# Shaping a nanobody against a PemK-like protein

The starting design is a 125-residue nanobody set against a PemK-like protein from Eubacteriales, mostly through its third binding loop, CDR3. All structures and binding outcomes here are computed predictions, and none comes from an experiment.

Target sequence: MITEGEIWLVNFPFEENPNQFLPRPVIVLNVDLPQILSTKVTKHDPRATDRYDTPIQYWKEANLKYPSTARVSKTVPLKLSNFIHFIGRANFNDLLKIQEMYTEFFFKHM

Starting nanobody: EVQLLESGGGLVQPGGSLRLSCAASGRTSGIKSMGWFRQAPGKGREFVATIRVRRGTTYYGDSVKGRFTISRDNSKNTAYLQMNSLRAEDTAVYYCAAAPLNIISVRYESLYPYWGQGTQVTVSS

Folding the sequences together gives this model.
Amino acid sequence: MITEGEIWLVNFPFEENPNQFLPRPVIVLNVDLPQILSTKVTKHDPRATDRYDTPIQYWKEANLKYPSTARVSKTVPLKLSNFIHFIGRANFNDLLKIQEMYTEFFFKHM
Amino acid sequence: EVQLLESGGGLVQPGGSLRLSCAASGRTSGIKSMGWFRQAPGKGREFVATIRVRRGTTYYGDSVKGRFTISRDNSKNTAYLQMNSLRAEDTAVYYCAAAPLNIISVRYESLYPYWGQGTQVTVSS
């Protein structure tokens, strides 16, 4: 059903209070049910203070409305019940780069 | 931290077999894939095989399909590489690797942040 590289609107945990959720677009990095590892997507530019912020180069083909950034440091395991509706599919090169940044992030911080 | 320790390398005749082991220790709960890469002298690192930790799904490089089998002992956090019908071109340092992802693209070495120190396999008569 849900596969790696898909972009979805999801109920995403709030940064300051992870018991609260807000609708946010995510890119699915890895499906290992019941966990769906997903990275927050934002229309803000990559931040100078977070080296893991990764631009989505082919955002238009992914059906995003704006140039967008994958916030790799905001990668969380979600459940199927968090997923609201499908947006699009990331270009393979974007997905691979985001996955590479995630594995580096995981190695250094987790 | 995750540490990977390879064993089982050695000298073997063409047509022979070897079994490599890779024991994972430390914070292994986040590891979703374990695999093997190899590097022959003067060459780049080549994908050999990978196994998904939970589901046991396996993927193989084209040069080893049908000859090598990757498996895992769930109770020991240990991956094994059974290498049969060995050829001179299989001579290489074999590296165990582990990743926090279990996707089909795990054949790319850039997706593996954890590496062992390697074990030498030499196929010679």

Numbering runs sequentially along each chain, with no antibody scheme. CDR3 lies along the target's helical surface from Phe92 to Phe107. Nearby, binder Asn102 hydrogen-bonds to target Asn30, and binder Arg54 forms a salt bridge with target Asp32. Each round makes substitutions in the current lead, the best binder so far, and is judged against it.

## Round 1

Q: Would glycine 30 to alanine, serine 105 to alanine and tyrosine 114 to asparagine be a gain or a loss for binding? Gly30, in CDR1, grazes target Phe106. In CDR3, Ser105 meets target Phe92, and Tyr114 meets target Phe106 and Phe107.

A: A large predicted loss. Ala30 reaches target Phe106, but Ala105 loses its contact and Asn114 keeps only target Phe107. Reduced cover of these aromatic rings may be responsible.

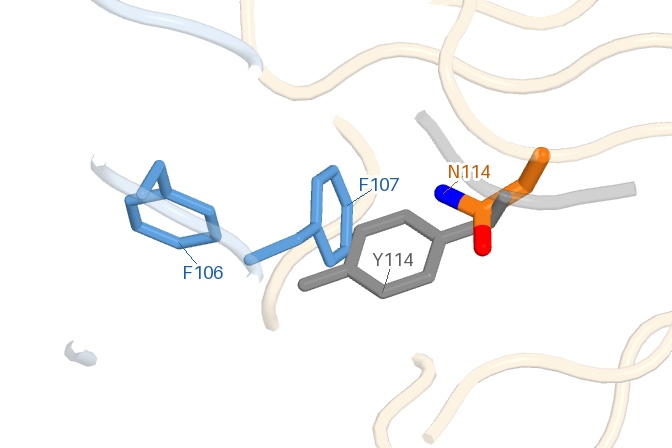
Tyrosine 114 to asparagine beside target Phe106 and Phe107, with the old side chain gray, the new one orange and target residues blue. Here and below, any dashes link polar atoms that lie close in one sampled model; the text counts only contacts that most of the models share.

## Round 2

Q: Would you expect leucine 101 to tyrosine, asparagine 102 to leucine and tyrosine 114 to valine to help engagement? Leu101 nestles among target Asn30, Gln99, Tyr102 and Thr103. Asn102 touches target Asn30 and Asp32, and Tyr114 covers target Phe106 and Phe107.

A: No, they should hinder it greatly. No reliable placement emerges. Crowding at 101 and lost hydrogen bonding at 102 are possible causes.

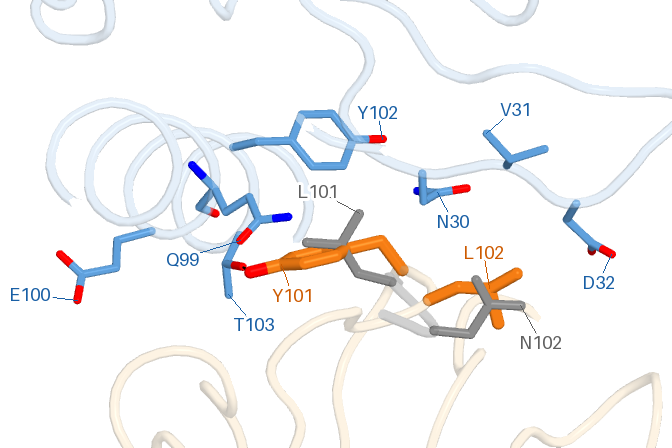
Leucine 101 to tyrosine and asparagine 102 to leucine near target Asn30, Asp32, Gln99 and Tyr102.

## Round 3

Q: Are glycine 30 to valine, isoleucine 103 to leucine and isoleucine 104 to valine bad news for binding? Gly30 grazes target Phe106, Ile103 touches target Gln99, and Ile104 has no lasting contact.

A: No, good news: predicted binding rises, and this becomes the current lead. Val30 rests against target Phe106, while Leu103 only skims target Gln99. Val104 settles among target Phe92, Leu95, Leu96 and Gln99, its backbone hydrogen-bonding to the last. Better hydrophobic burial is plausible, though the three share the credit.

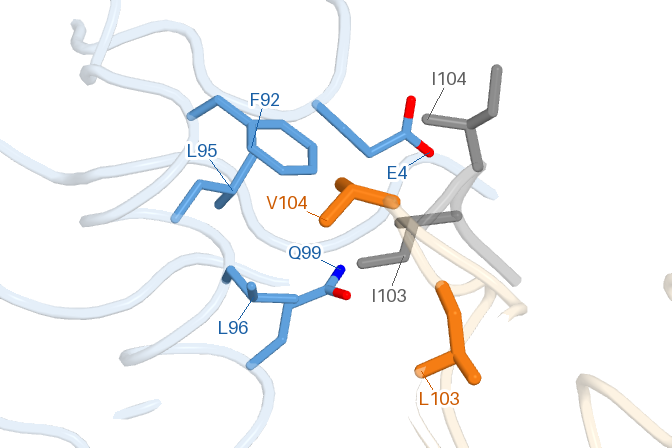
Isoleucine 104 to valine and isoleucine 103 to leucine near target Phe92, Leu95, Leu96 and Gln99, with the old binder overlaid on the new pose.

## Round 4

Q: What is the expected outcome of arginine 55 to aspartate? This CDR2 arginine now forms salt bridges with target Glu4 and Asp32 and hydrogen-bonds to the target's Val31 backbone.

A: Probably diminished binding. Asp55 holds no steady contact. Removing a positive charge engaged with this acidic patch is the likely cost.

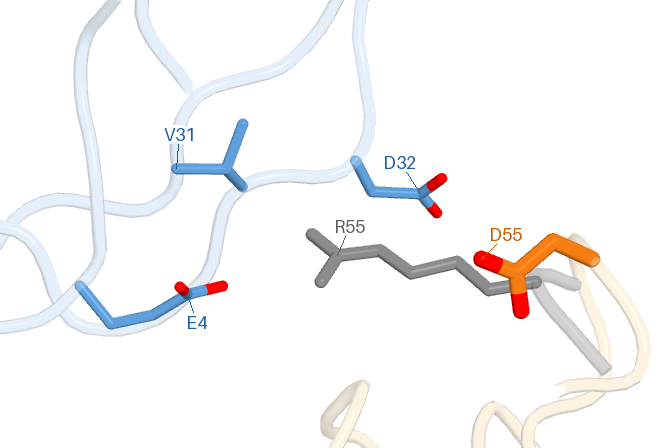
Arginine 55 to aspartate near target Glu4, Val31 and Asp32.

## Round 5

Q: Would arginine 54 to alanine, leucine 101 to threonine and serine 105 to alanine be a gain or a loss? Arg54 hydrogen-bonds to the target backbone at Asp32 and Leu33. Leu101 sits between target Asn30 and the helix, and Ser105 meets target Phe92.

A: A large predicted loss, with no trustworthy pose. Shortening both Arg54 and Leu101 may remove too much support.

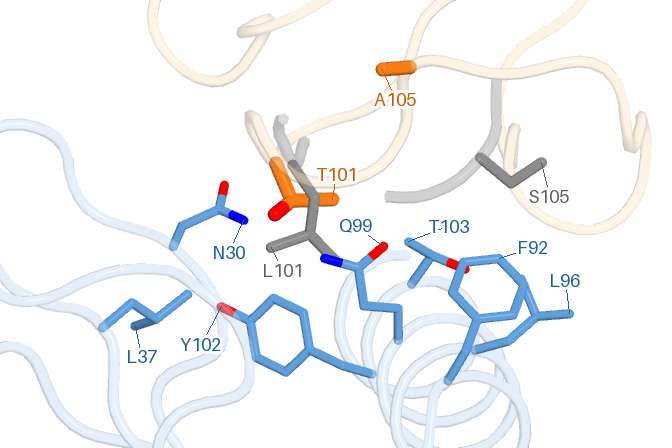
Leucine 101 to threonine and serine 105 to alanine, overlaid on the earlier pose near target Asn30, Phe92, Gln99 and Tyr102.

## Round 6

Q: Would you expect proline 100 to valine to help engagement? This CDR3 proline leans on target Thr103 and Phe106.

A: Yes, it should help, and it becomes the current lead. Val100 keeps target Phe106, binder Leu101 gains target Leu29, and binder Arg55 lets go of target Glu4 and Val31. Valine may let the loop reseat while keeping a compact nonpolar group against the ring.

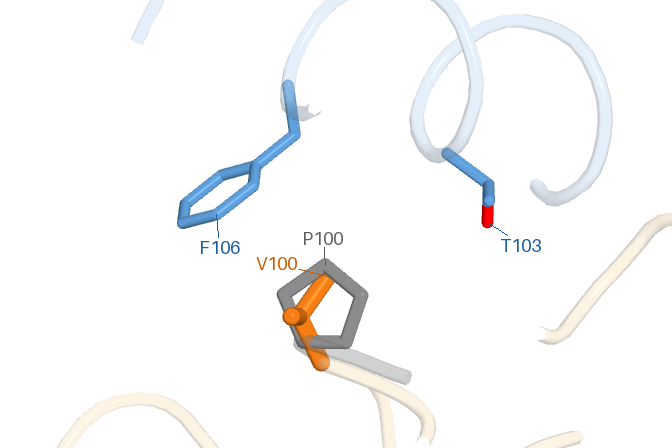
Proline 100 to valine beside target Thr103 and Phe106.

## Round 7

Q: Is leucine 103 to serine bad news for binding? Leu103 only skims target Gln99.

A: No, it is neutral news: predicted binding is about the same, and the lead stays. Ser103 hydrogen-bonds to target Glu4 and Gln99, but binder Leu101 and Asn102 lose contacts, which may cancel the benefit.

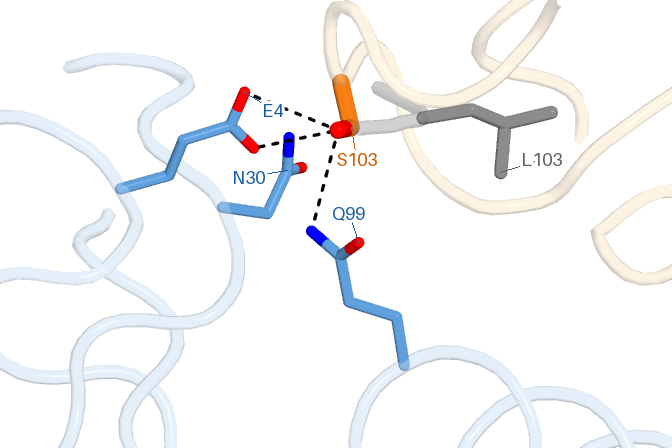
Leucine 103 to serine near target Glu4, Asn30 and Gln99.

## Round 8

Q: What is the expected outcome of lysine 32 to glycine, serine 110 to aspartate and proline 113 to serine? Lys32, in CDR1, pairs with target Asp32. Ser110 hydrogen-bonds to target Glu100, and Pro113 rests on target Thr103 and Phe107.

A: Probably greatly diminished binding. Gly32 loses the salt bridge, Asp110 puts negative charge beside target Glu100, and Ser113 hardly reaches the helix. Each could contribute.

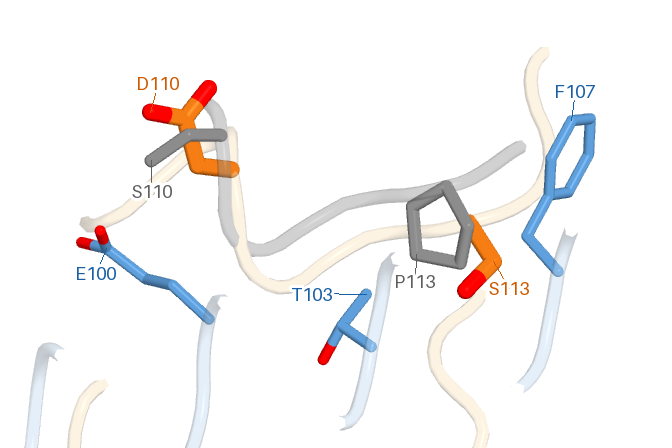
Serine 110 to aspartate and proline 113 to serine near target Glu100, Thr103 and Phe107.

## Round 9

Q: Would arginine 27 to leucine, serine 110 to threonine and tyrosine 114 to tryptophan be a gain or a loss? Arg27, in CDR1, touches target Phe106 and hydrogen-bonds to the target's Met110 backbone. Ser110 bonds to target Glu100, and Tyr114 meets target Phe107.

A: A predicted loss. Thr110 keeps its hydrogen bond and Trp114 adds target Met110, but Leu27 only brushes that residue. Losing arginine's reach and hydrogen bond may outweigh the added contact.

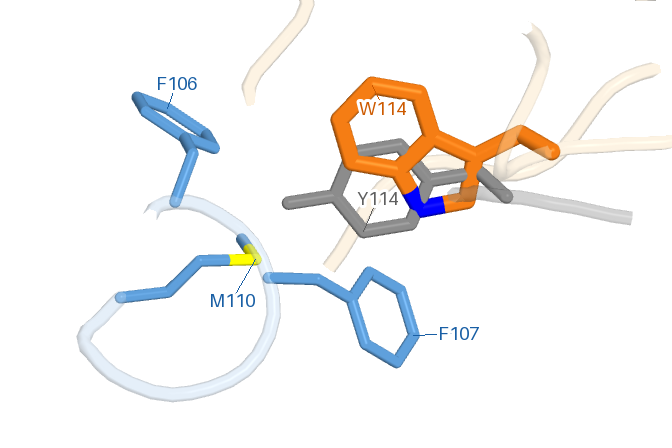
Tyrosine 114 to tryptophan near target Phe106, Phe107 and Met110.

## Round 10

Q: Would you expect valine 30 to glutamate, leucine 101 to serine and tyrosine 112 to phenylalanine to help engagement? Val30 touches target Phe106, Leu101 contacts target Leu29, Asn30, Gln99 and Tyr102, and Tyr112 grazes target Thr103.

A: No, they should hinder it severely. The binder finds no dependable position, perhaps because hydrophobic contacts at 30 and 101 both turn polar.

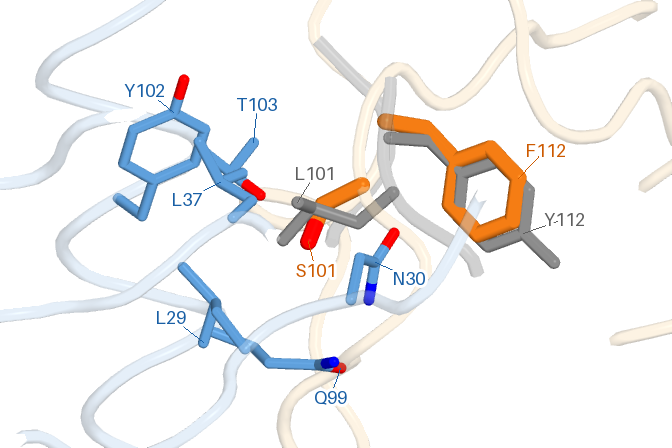
Leucine 101 to serine and tyrosine 112 to phenylalanine, overlaid on the earlier pose near target Leu29, Asn30, Tyr102 and Thr103.

## Round 11

Q: Are arginine 54 to asparagine, valine 100 to methionine and valine 104 to glutamine bad news? Arg54 pairs with target Asp32, Val100 touches target Phe106, and Val104 occupies the patch around target Phe92 and Leu96.

A: Yes, predicted binding suffers badly. Asn54 trades the salt bridge for a hydrogen bond, and Met100 touches target Thr103 and Phe106. Polar Gln104 leaves the hydrophobic patch and merely grazes target Glu4, probably a substantial part of the cost.

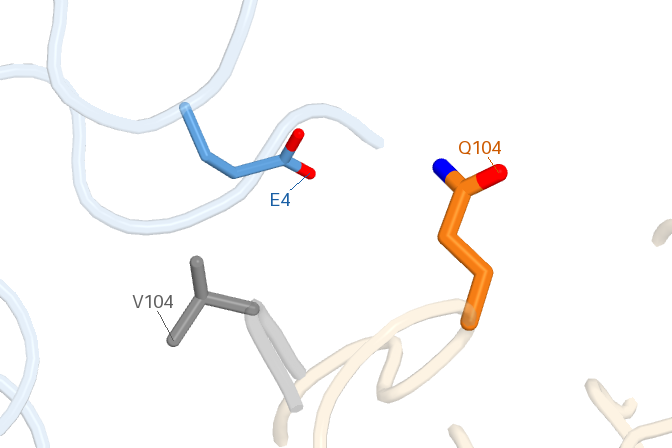
Valine 104 to glutamine near target Glu4, with the old binder overlaid on the new pose.

## Round 12

Q: What is the expected outcome of valine 100 to glycine? Val100 sits against target Phe106.

A: Probably much weaker binding. Gly100 makes no lasting contact, and binder Val30 also loses target Phe106. Binder Asn102 gains hydrogen bonds, but these apparently cannot offset an uncovered ring and a more flexible loop.

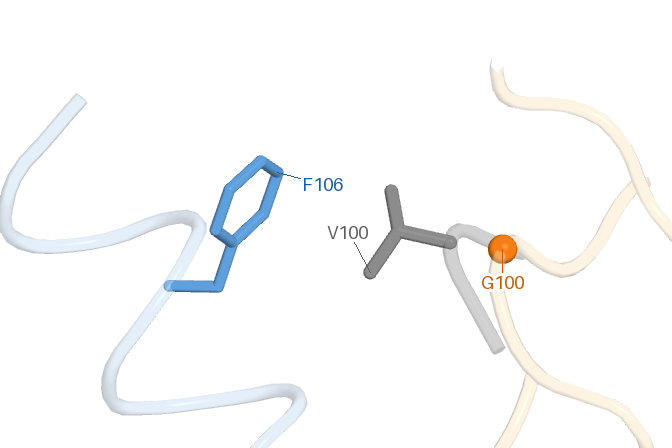
Valine 100 to glycine beside target Phe106.

## Round 13

Q: Would valine 30 to arginine, tyrosine 108 to methionine and tyrosine 112 to valine be a gain or a loss? Val30 meets target Phe106, Tyr108 meets target Leu96, and Tyr112 grazes target Thr103.

A: A large predicted loss. No convincing pose forms, so contacts cannot identify the cause. A long, charged residue at 30 may fit poorly, or Tyr112 may support the loop.

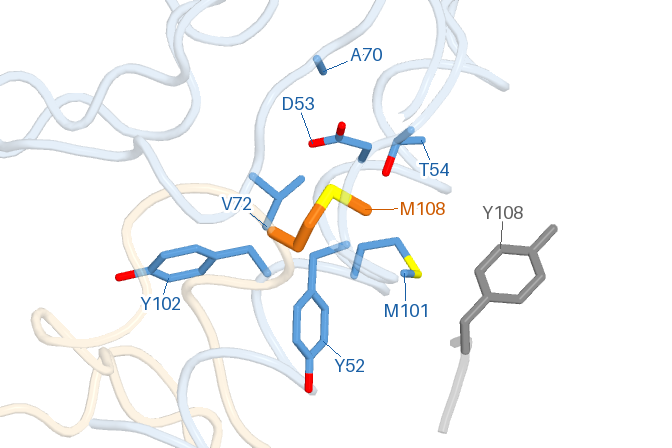
Tyrosine 108 to methionine, overlaid on the earlier pose, with target residues including Tyr52, Asp53, Met101 and Tyr102.

## Round 14

Q: Would you expect valine 100 to leucine to help engagement? Val100's partner is target Phe106.

A: No, it should hinder it greatly. Leu100 still touches target Phe106, so contacts do not explain the drop. Valine's shorter shape, branched next to the backbone, may suit the loop better.

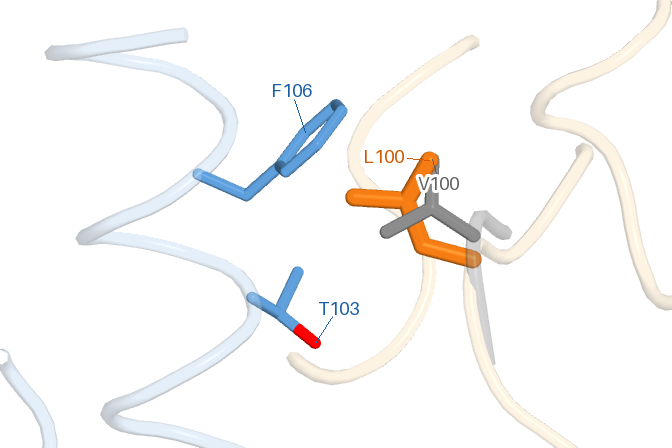
Valine 100 to leucine beside target Thr103 and Phe106.

## Round 15

Q: Are serine 33 to aspartate, arginine 55 to aspartate and tyrosine 108 to arginine bad news? In the current lead, neither Ser33 nor Arg55 steadily touches the target, while Tyr108 meets target Leu96.

A: No, good news: predicted binding rises, and all three carry forward. Neither aspartate contacts the target, and Arg108 keeps target Leu96. Binder Arg54 gains a salt bridge to target Glu4 and a hydrogen bond to the target's Val31 backbone, and binder Asn102 also bonds to Glu4. This rearrangement may explain the gain, though no substitution is isolated. Unlike in round 4, Arg55 has no salt bridges to lose.

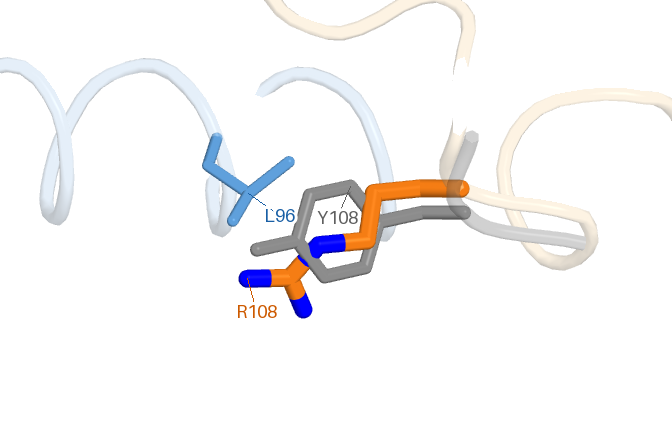
Tyrosine 108 to arginine beside target Leu96.

## Round 16

Q: What is the expected outcome of arginine 27 to methionine, valine 100 to aspartate and proline 113 to valine? Arg27 bonds to the target's Met110 backbone, Val100 touches target Phe106, and Pro113 meets target Thr103 and Phe107.

A: Probably sharply diminished binding. Met27 disengages, Val113 keeps only target Phe107, and both Asp100 and binder Val30 lose target Phe106. A carboxylate likely suits that aromatic surface poorly.

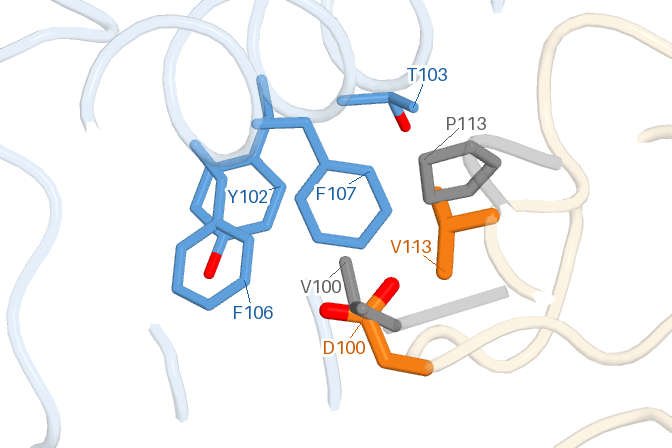
Valine 100 to aspartate and proline 113 to valine near target Tyr102, Thr103, Phe106 and Phe107.

## Round 17

Q: Would asparagine 102 to leucine, leucine 103 to proline and leucine 111 to phenylalanine be a gain or a loss? Asn102 hydrogen-bonds with target Glu4, Asn30, Val31 and Gln99. Leu103 skims target Gln99, and Leu111 lies against target Leu96, Gln99 and Glu100.

A: A large predicted loss. Pro103 and Phe111 keep the same neighbors, but Leu102 retains only target Asn30. Leucine's side chain cannot hydrogen-bond, so the broken polar network is a likely contributor.

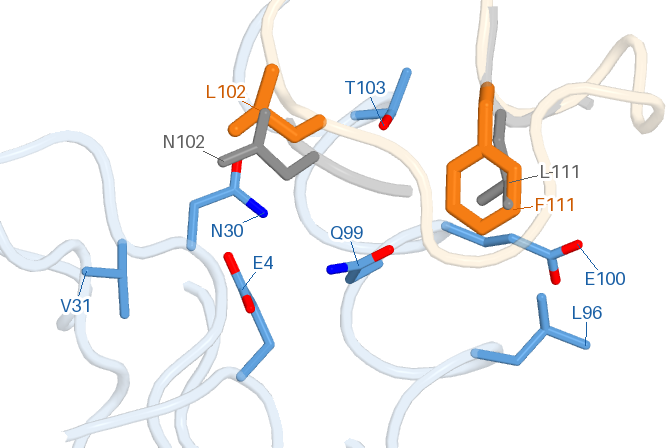
Asparagine 102 to leucine and leucine 111 to phenylalanine near target Glu4, Asn30, Leu96 and Gln99.

## Round 18

Q: Would you expect leucine 111 to phenylalanine alone to help engagement? Leu111 contacts target Leu96, Gln99 and Glu100.

A: No, it should hinder it. Phe111 loses target Gln99, and binder Arg108 loses target Leu96, suggesting the ring fits awkwardly. The drop is smaller than in round 17, implying that the other substitutions there add harm.

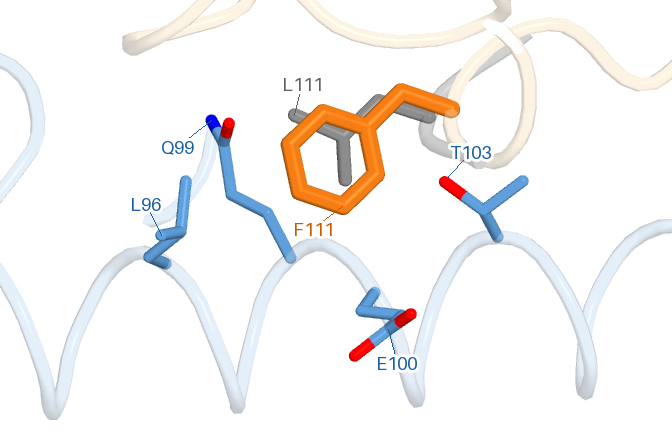
Leucine 111 to phenylalanine near target Leu96, Gln99, Glu100 and Thr103.

## Round 19

Q: Is leucine 111 to lysine bad news for binding? Leu111 sits against target Leu96, Gln99 and Glu100.

A: Yes, predicted binding suffers greatly. Lys111 forms a salt bridge with target Glu100 but loses target Gln99, and binder Ser110 loses its hydrogen bond to Glu100. The charge pair apparently cannot replace leucine's close nonpolar fit.

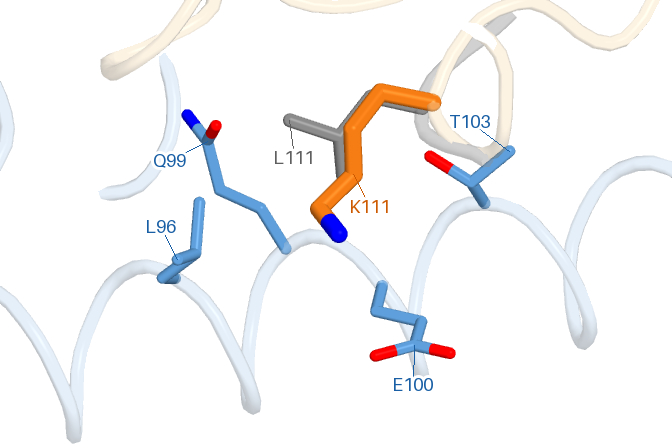
Leucine 111 to lysine near target Leu96, Gln99, Glu100 and Thr103.

## What this target wants

The best design is the round 15 lead, which carries Val30, Asp33, Asp55, Val100, Leu103, Val104 and Arg108. Its modelled interface is confident, and its predicted binding is far better than the starting design's.

Final nanobody: EVQLLESGGGLVQPGGSLRLSCAASGRTSVIKDMGWFRQAPGKGREFVATIRVRDGTTYYGDSVKGRFTISRDNSKNTAYLQMNSLRAEDTAVYYCAAAVLNLVSVRRESLYPYWGQGTQVTVSS

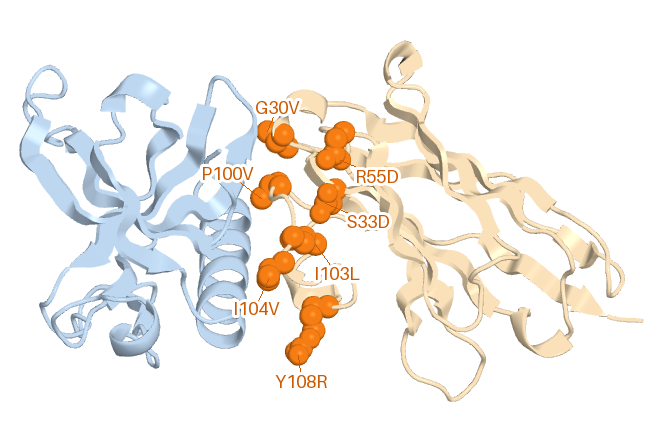
The final complex, with the target pale blue, the binder pale orange and side chains that differ from the start as orange spheres.

Along the target's helical surface, the predictions favor well-fitted nonpolar side chains: binder Val30 and Val100 against target Phe106, binder Val104 by target Phe92 and Leu96, and leucines at binder 101 and 111. Binder Pro113 and Tyr114 cover target Phe107. The evidence is clearest at 100 and 111, where substitutions are tested alone. Every variant changing Leu101 loses its pose, though each also carries other changes.

Around target Glu4, Asn30 and Asp32, the predictions favor hydrogen bonding from binder Asn102 and positive charge from binder Lys32 and Arg54. Binder Arg27 bonds to the target's Met110 backbone, and binder Ser110 to target Glu100. Binder position 103 accepts leucine or serine, while the value of arginine at 55 appears to depend on the pose.

The predictions disfavor glycine or leucine at binder 100, and phenylalanine or lysine at binder 111. Less directly, they argue against charged residues facing target Phe106, a polar residue at binder 104, and an acid beside target Glu100.